The starting design is a 64-residue minibinder whose two helices lie against a glyoxalase-like domain-containing protein from Rhodobacterales. All structures and all changes in binding described here are computed, not measured.

Target sequence: MLELDHLAVAARTLDEGRAYVERALGLRVQPGGRHGRYGTHNLLAGLEDGLYLEVIAIDPQAVRPRDPRWFRLDEFSGAPCLHNWICRTGDMAAHLSKVFTDTRVAFIPAQQPKMTARFNIDGQVRWL

Starting binder sequence: MTEADRAEFEAIARRILKYFRRPAAYLDSGGSEPGREQYERDMDAFLDALSELNRLMREVAERQ

The predicted pose of the binder on its target:
């Protein structure tokens, strides 16, 4: 099973990305989390039909990770932009072996909790 | 942001979701030579929809 999970806006800082997304989409972003392994943090916004948007940036308070940060964020510069899309996969090895050559895609395990259930439970609707 | 802008964002988001479904099914089935050209067209449409979303977000943000 392969499914689109969310899109990502990359930004130099979360504050810059927040301002961009709120201006562009006319919605408010919500707190996200920190990705300790990757040295990033994020904000979230619900979109259509369970799709959501992540604003992601390098976390200035994180210890620099051993490995390159995901989404090629170590190389990111400039204004915030829609930069990546993320898929859920029930078969990581099979889907990674079907090389999309596009570096903007990433995969997460299908058993990872869906963020859209959180948005629906909280009653926050961004676009209907 | 205008009602026209919102309608356009919603239409693009629906296209993004729609155009990813068939490529995903193709990859889940293991992918085969007969379906490859359609898969590539569907992926191009998906990527085009992502580019349109990126463009519209930038245009609307710059008007604010």
């Amino acid at each position: 099973m392969l499914e689109l999970d969310h899109l990502a806006v990359a930004a130099r800082t979360l504050d810059e990305g927040r301002a961009y997304v709120e201006r562009a989409l006319g919605l408010r972003v919500q707190p996200g989390g920190r990705h300790g392994r990757y040295g990033t943090h994020n904000l979230l916004a619900g979109l259509e039909d369970g799709l959501y948007l992540e604003v992601i940036a390098i976390d200035p308070q994180a210890v620099r990770p051993r490995d390159p940060r995901w989404f090629r964020l170590d190389e990111f510069s400039g204004a915030p932009c829609l930069h990546n899309w993320i898929c859920r996969t029930g078969d990581m090895a099979a889907h990674l072996s079907k090389v999309f050559t596009d570096t903007r895609v990433a995969f997460i395990p299908a058993q990872q909790p869906k963020m859209t259930a959180r948005f629906n439970i909280d009653g926050q609707v961004r676009w209907l | 942001m205008t009602e026209a802008d919102r309608a356009e964002f919603e239409a693009i988001a629906r296209r993004i979701l729609k155009y990813f479904r068939r490529p995903a099914a193709y990859l889940d089935s293991g992918g085969s030579e007969p379906g490859r050209e359609q898969y590539e067209r569907d992926m191009d449409a998906f990527l085009d929809a992502l580019s349109e979303l990126n463009r519209l977000m930038r245009e609307v943000a710059e008007r604010q």

On the binder's first helix, Phe9 rests on target Ala24 and Leu25, Arg14 forms a salt bridge with target Glu48, Phe20 lies against target Leu2, Glu3, Leu4 and Cys87, and Asp28 hydrogen-bonds to target Leu2 and His95. On the second helix, Phe46, Leu47 and Leu50 meet target Trp85, while Met57 sits against target Tyr20, Ala24 and Leu25. Each design is built from, and compared with, the best so far, called the incumbent.

## Design 1: R58E

The R58E substitution is predicted to be neutral with respect to affinity for the target. Binder position 58, late in the second helix, hydrogen-bonds to target Tyr20 through its backbone. That bond survives the charge reversal, which suggests the arginine's charge contributes little. The starting design remains the incumbent.

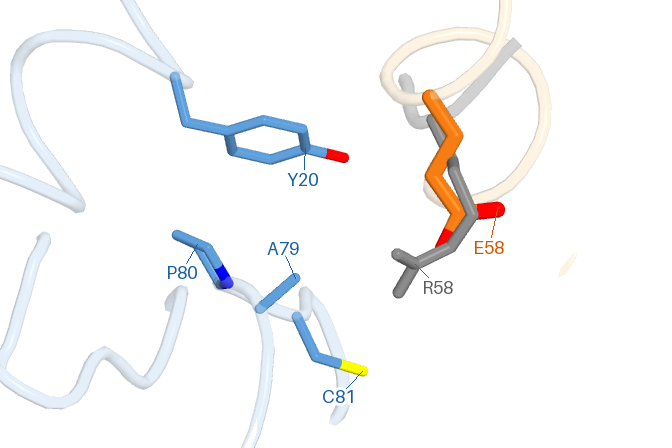
R58E near target Tyr20 and Pro80, with the old side chain in gray, the new one in orange and target residues in blue. The close-ups each come from a single predicted structure, whose polar contacts are dashed; the text goes by what most predictions agree on, which may be fewer bonds.

## Design 2: R58L

Following R58L, the complex shows essentially unchanged binding in the model. The leucine keeps the backbone bond and adds nonpolar contact with target Tyr20, while binder Ala61 reaches target Arg23. These additions bring no evident benefit, and the edit is dropped.

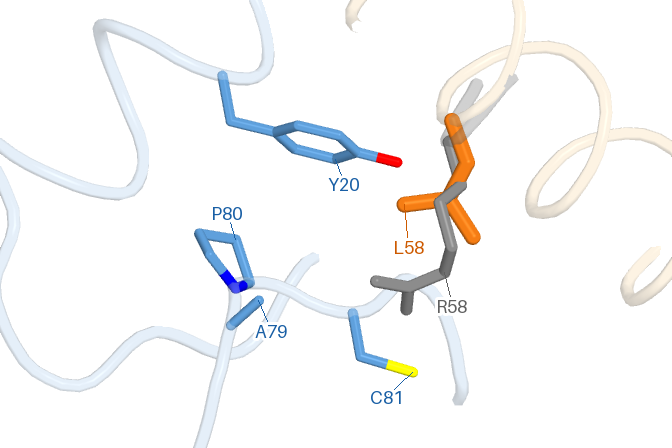
R58L beside target Tyr20, Ala79, Pro80 and Cys81.

## Design 3: L50Q and M57N

Introducing L50Q and M57N into the binder sharply lowers its predicted affinity. In the incumbent's second helix, Leu50 touches target Leu7 and Trp85, and Met57 covers target Tyr20, Ala24 and Leu25. The variant cannot be placed reliably on the target. Polar amides probably suit these nonpolar surfaces poorly, though the edits' effects cannot be separated. Both are discarded.

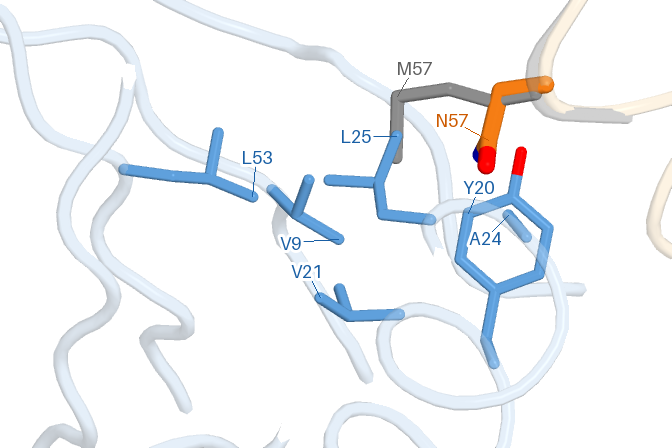
M57N among target Tyr20, Val21, Ala24 and Leu25, with the variant laid onto the earlier design's pose.

## Design 4: F20N

The F20N substitution reduces predicted affinity. The first-helix phenylalanine spans target Leu2, Glu3, Leu4 and Cys87, whereas asparagine offers only a hydrogen bond to the backbone of Leu4. The binder shifts, forming some new contacts but pulling its Leu17 off target Leu51 and its Ala24 off target Leu2. The polar bond apparently cannot replace the ring's broad packing, and Phe20 is retained.

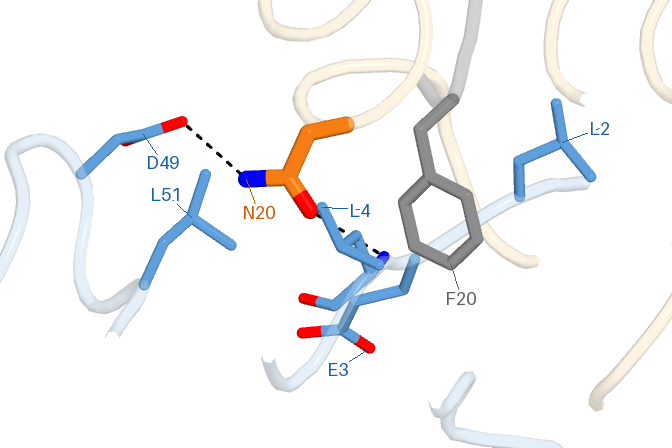
F20N near target Leu2, Glu3 and Leu4, with the old binder laid onto the new pose.

## Design 5: F46K and L47E

Following F46K and L47E, modelled binding is severely impaired. Both original second-helix residues lie against target Trp85, and Phe46 also contacts target Leu4. With the charged pair, no dependable binding arrangement emerges. The cost of stripping water from charges on a hydrophobic patch is a likely cause, and neither edit is kept.

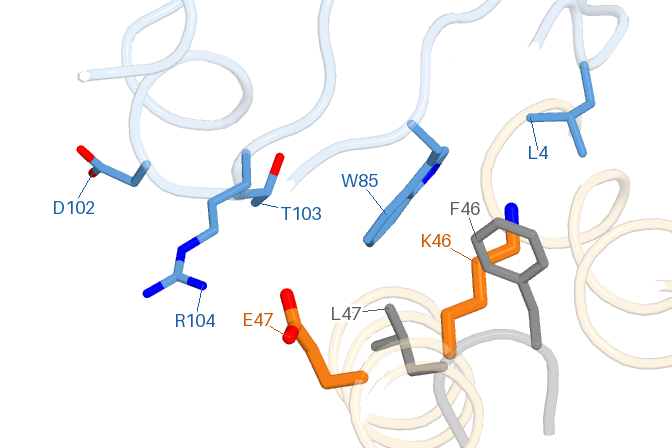
F46K and L47E near target Leu4, Trp85, Thr103 and Arg104.

## Design 6: F9L and R14I

Introducing F9L and R14I into the first helix lowers the computed affinity. Leu9 still touches target Leu25 but exchanges target Ala24 for Val125. Ile14 cannot form the salt bridge with target Glu48 and only grazes target Leu128. Binder Gly30 also loses its backbone hydrogen bond to target Lys98. The smaller side chain, the missing charge or both could be responsible. The incumbent stands.

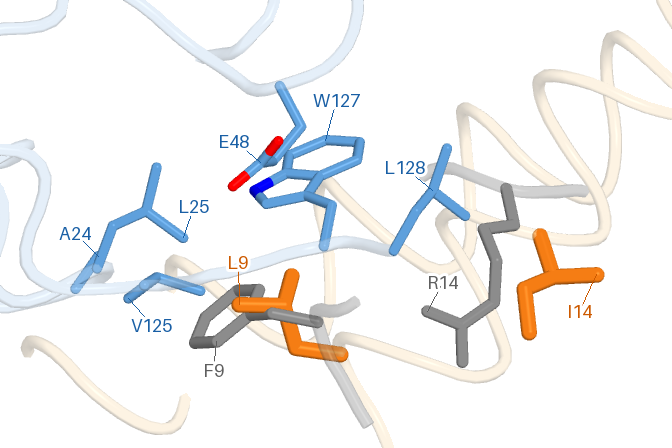
F9L and R14I with target Ala24, Leu25, Glu48, Val125 and Leu128.

## Design 7: R6W and F46D

The R6W and F46D substitutions greatly reduce predicted affinity. Binder Arg6, early in the first helix, only brushes target Arg126 and Trp127, whereas Phe46 is seated on target Leu4 and Trp85. The variant has no well-defined position on the target. An aspartate on that nonpolar patch is the likelier cause, although the bulky tryptophan may contribute. Both edits are rejected.

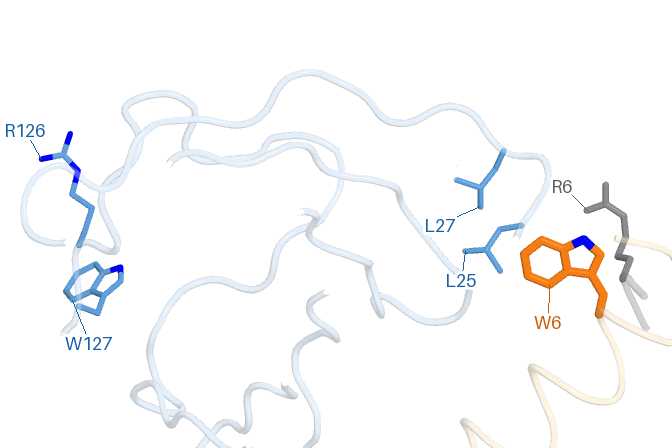
R6W near target Leu25, Leu27, Arg126 and Trp127.

## Design 8: F46H

Following F46H, the complex shows heavily impaired binding in the model. The contacts with target Leu4 and Trp85 give way to an uncertain placement of the whole binder. Histidine is aromatic, but smaller and more polar than phenylalanine. This single edit, together with the lysine and aspartate variants, suggests that the site needs a large hydrophobic side chain. Phe46 stays.

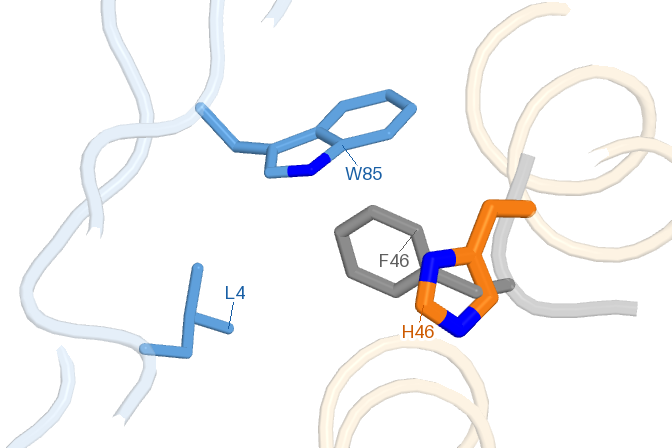
F46H beside target Leu4 and Trp85.

## Design 9: A24L and M57Y

Introducing A24L and M57Y markedly lowers the binder's predicted affinity. Binder Ala24, in the first helix, fits against target Leu2, and Met57 against target Tyr20, Ala24 and Leu25. Both replacements are bulkier, and the model finds no convincing way to seat them. Crowding at either site is plausible, and the pair is dropped.

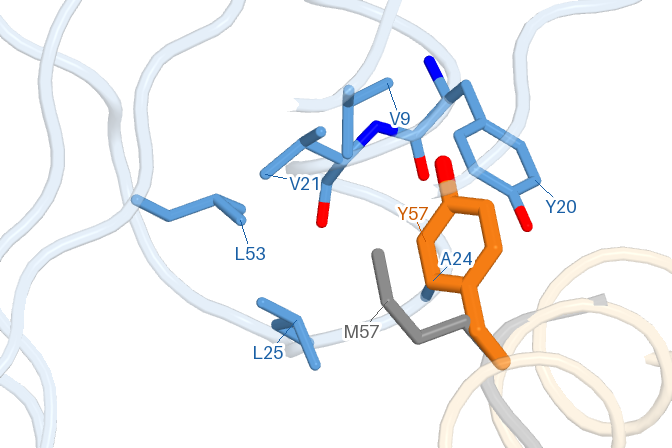
M57Y among target Tyr20, Val21, Ala24 and Leu25, with the variant laid onto the earlier design's pose.

## Design 10: D42N

The D42N substitution has no clear effect on predicted affinity. Neither aspartate nor asparagine at this second-helix position makes lasting contact with the target, so removing the charge presumably leaves the interface undisturbed. The starting design is still the incumbent.

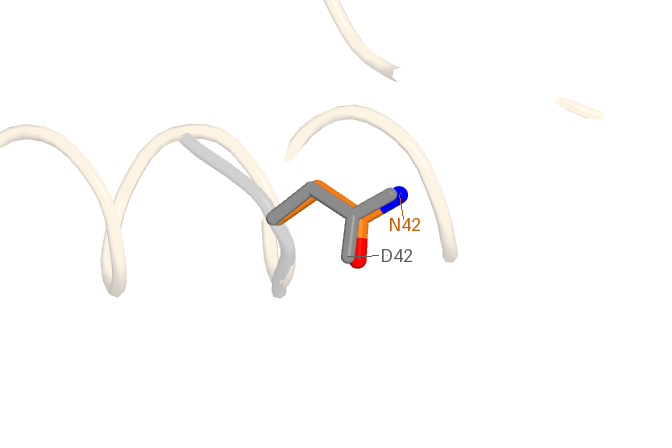
D42N, with no target residue close enough to be drawn.

## Design 11: L56F

Following L56F, the complex shows improved binding in the model. Leu56, in the second helix, has no consistent target contact, but the larger phenylalanine reaches target Leu25. It probably extends the hydrophobic cover that binder Phe9 and Met57 already give that residue. The improvement comes despite loss of the bond from binder Gly30 to target Lys98. This design becomes the incumbent.

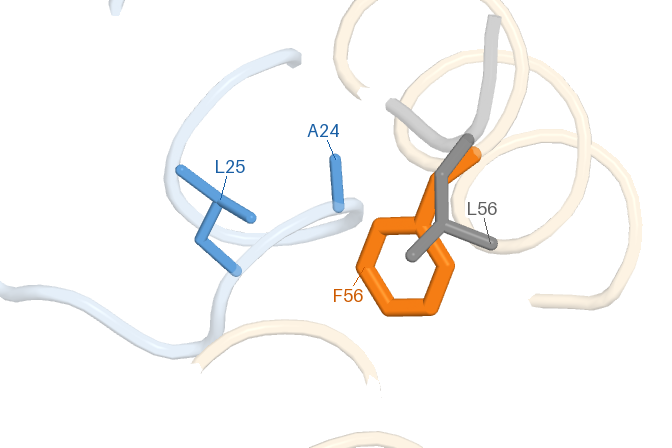
L56F beside target Ala24 and Leu25.

## Design 12: M1P and N54R

Introducing M1P and N54R raises the binder's predicted affinity. At the N-terminus, proline keeps methionine's contact with target Leu25 and adds target Gly26. In the second helix, Arg54 preserves asparagine's packing and hydrogen bond with target Leu82, though it brings a like charge near target Arg104. Binder Arg6 and Phe9 now settle on target Trp127, and Phe9 also meets target Leu27. Closer packing at this end may explain the gain, but neither edit can be credited alone. Both join L56F in the new incumbent.

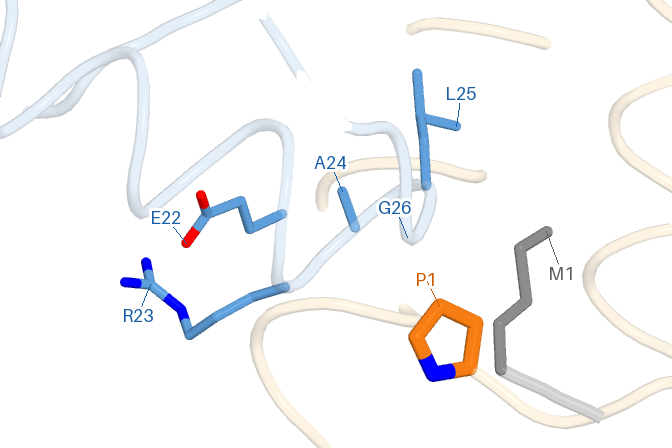
M1P near target Ala24, Leu25 and Gly26.

## Design 13: M43F

The M43F substitution is neutral with respect to computed affinity. Met43, in the second helix, touches target Phe100, and phenylalanine extends this to target Trp85 and Thr103. Binder Leu47 loses its own contact with Trp85, however, so the ring may merely replace a neighbour's contribution. The edit is not adopted.

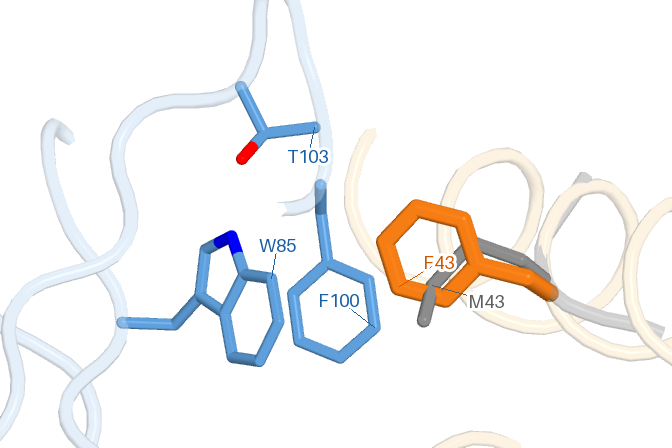
M43F among target Trp85, Phe100 and Thr103.

## Design 14: G30L

Following G30L, predicted binding is much weaker. Gly30, in the loop after the first helix, lies at the edge of contact with target Lys98. Leucine touches target Ala94 instead, while binder Leu27 leaves Lys98 and binder Asp28 loses its hydrogen bond to target His95. The turn may need glycine's small size or backbone freedom to keep these neighbours in place. Gly30 is kept.

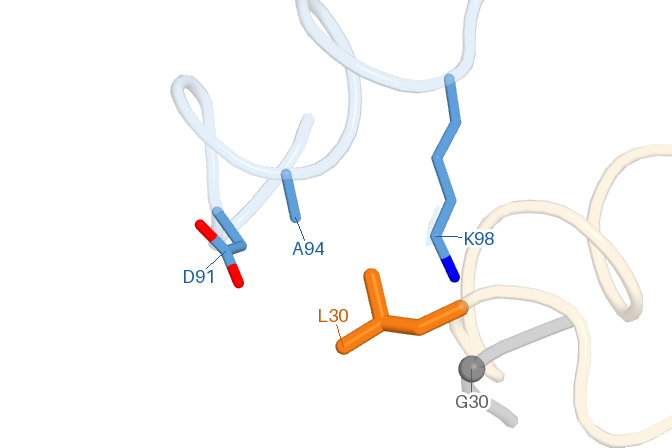
G30L near target Asp91, Ala94 and Lys98.

## Design 15: E10R and M43F

Introducing E10R and M43F keeps predicted affinity about where it was. Glu10, in the first helix, touches target Trp127 and sits near the like-charged target Glu48. Arginine removes that apparent repulsion but hardly reaches Glu48. Phe43 contacts target Trp85 in place of Phe100. Binder Leu50 and Arg54 gain target Ile121, while Arg6 and Phe9 leave Trp127. Gains and losses may cancel, and the incumbent is unchanged.

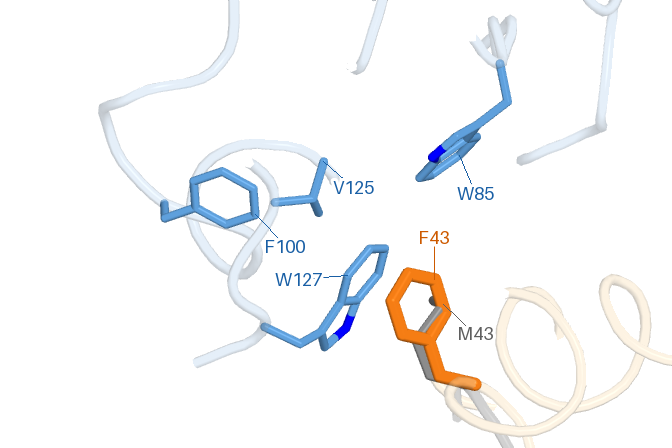
M43F with target Trp85, Phe100, Val125 and Trp127.

## Design 16: R58V

The R58V substitution leaves predicted affinity much the same. The short, branched valine preserves the backbone hydrogen bond to target Tyr20, again suggesting that the side chain matters little here. The edit is not carried forward.

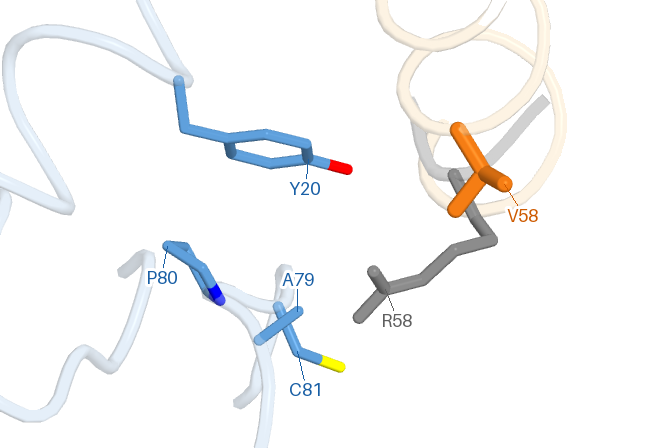
R58V beside target Tyr20, Ala79, Pro80 and Cys81.

## Design 17: S29A and M43F

Following S29A and M43F, modelled binding is effectively unchanged. Binder position 29, at the end of the first helix, stays clear of the target as either serine or alanine. Phe43 trades target Phe100 for Trp85, and binder Leu47 again loses Trp85, consistent with competition for the same surface. Neither edit is kept.

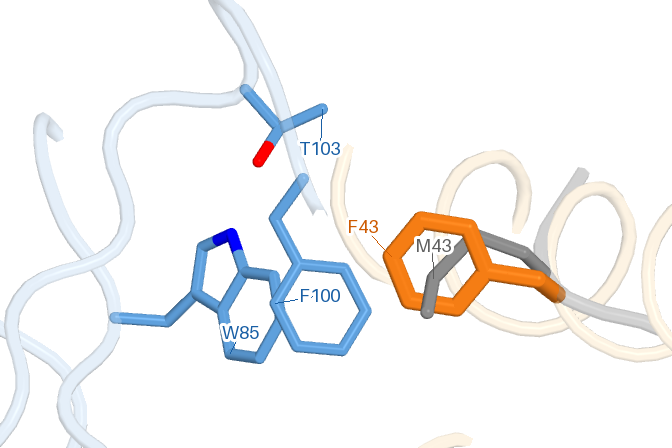
M43F near target Trp85, Phe100 and Thr103.

## Design 18: R58M

Introducing R58M into the binder maintains its predicted affinity. Methionine only skims target Tyr20, without the earlier backbone hydrogen bond, and binder Asp28 loses its packing against target Leu2. Neither contact appears essential, and the incumbent is retained.

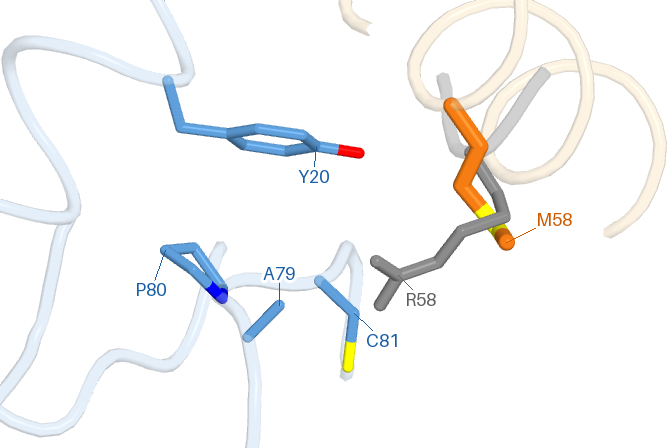
R58M beside target Tyr20, Ala79, Pro80 and Cys81.

## The resulting binder

Design 12, carrying M1P, N54R and L56F, is the best overall. It is predicted to bind better than the starting design, and its interface is modelled with confidence.

Final binder sequence: PTEADRAEFEAIARRILKYFRRPAAYLDSGGSEPGREQYERDMDAFLDALSELRRFMREVAERQ

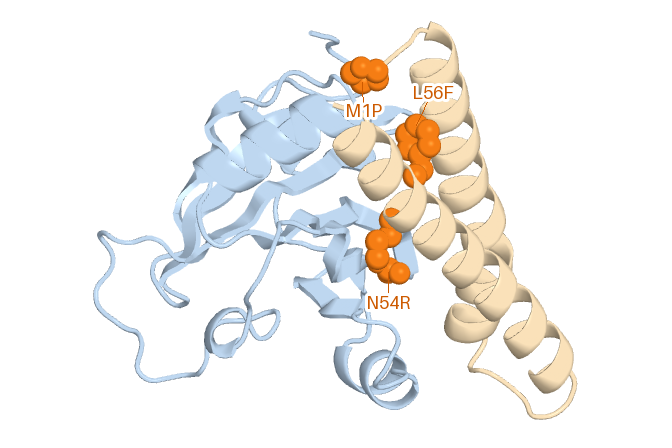
The final complex, with the target in pale blue, the binder in pale orange and the side chains changed by M1P, N54R and L56F as orange spheres.

The predictions favor a binder that covers the target's hydrophobic patches with well-fitted nonpolar side chains. Single edits support phenylalanine at binder position 46 against target Leu4 and Trp85, at position 20 against target Leu2, Leu4 and Cys87, and at position 56 against target Leu25. They also support glycine at position 30, which appears to let binder Leu27 and Asp28 reach target Lys98 and His95.

Paired edits give less specific support for keeping the binder's nonpolar Phe9, Leu47, Leu50 and Met57, its small Ala24, and Arg14 opposite target Glu48. Pro1 and Arg54 are favored as a pair. Binder position 58 accepts varied side chains, and the changes tried at 10, 29, 42 and 43 make little predicted difference. The predictions argue against polar or charged residues on the hydrophobic patches, a bulky residue at position 30, and enlarging positions 24 and 57 together.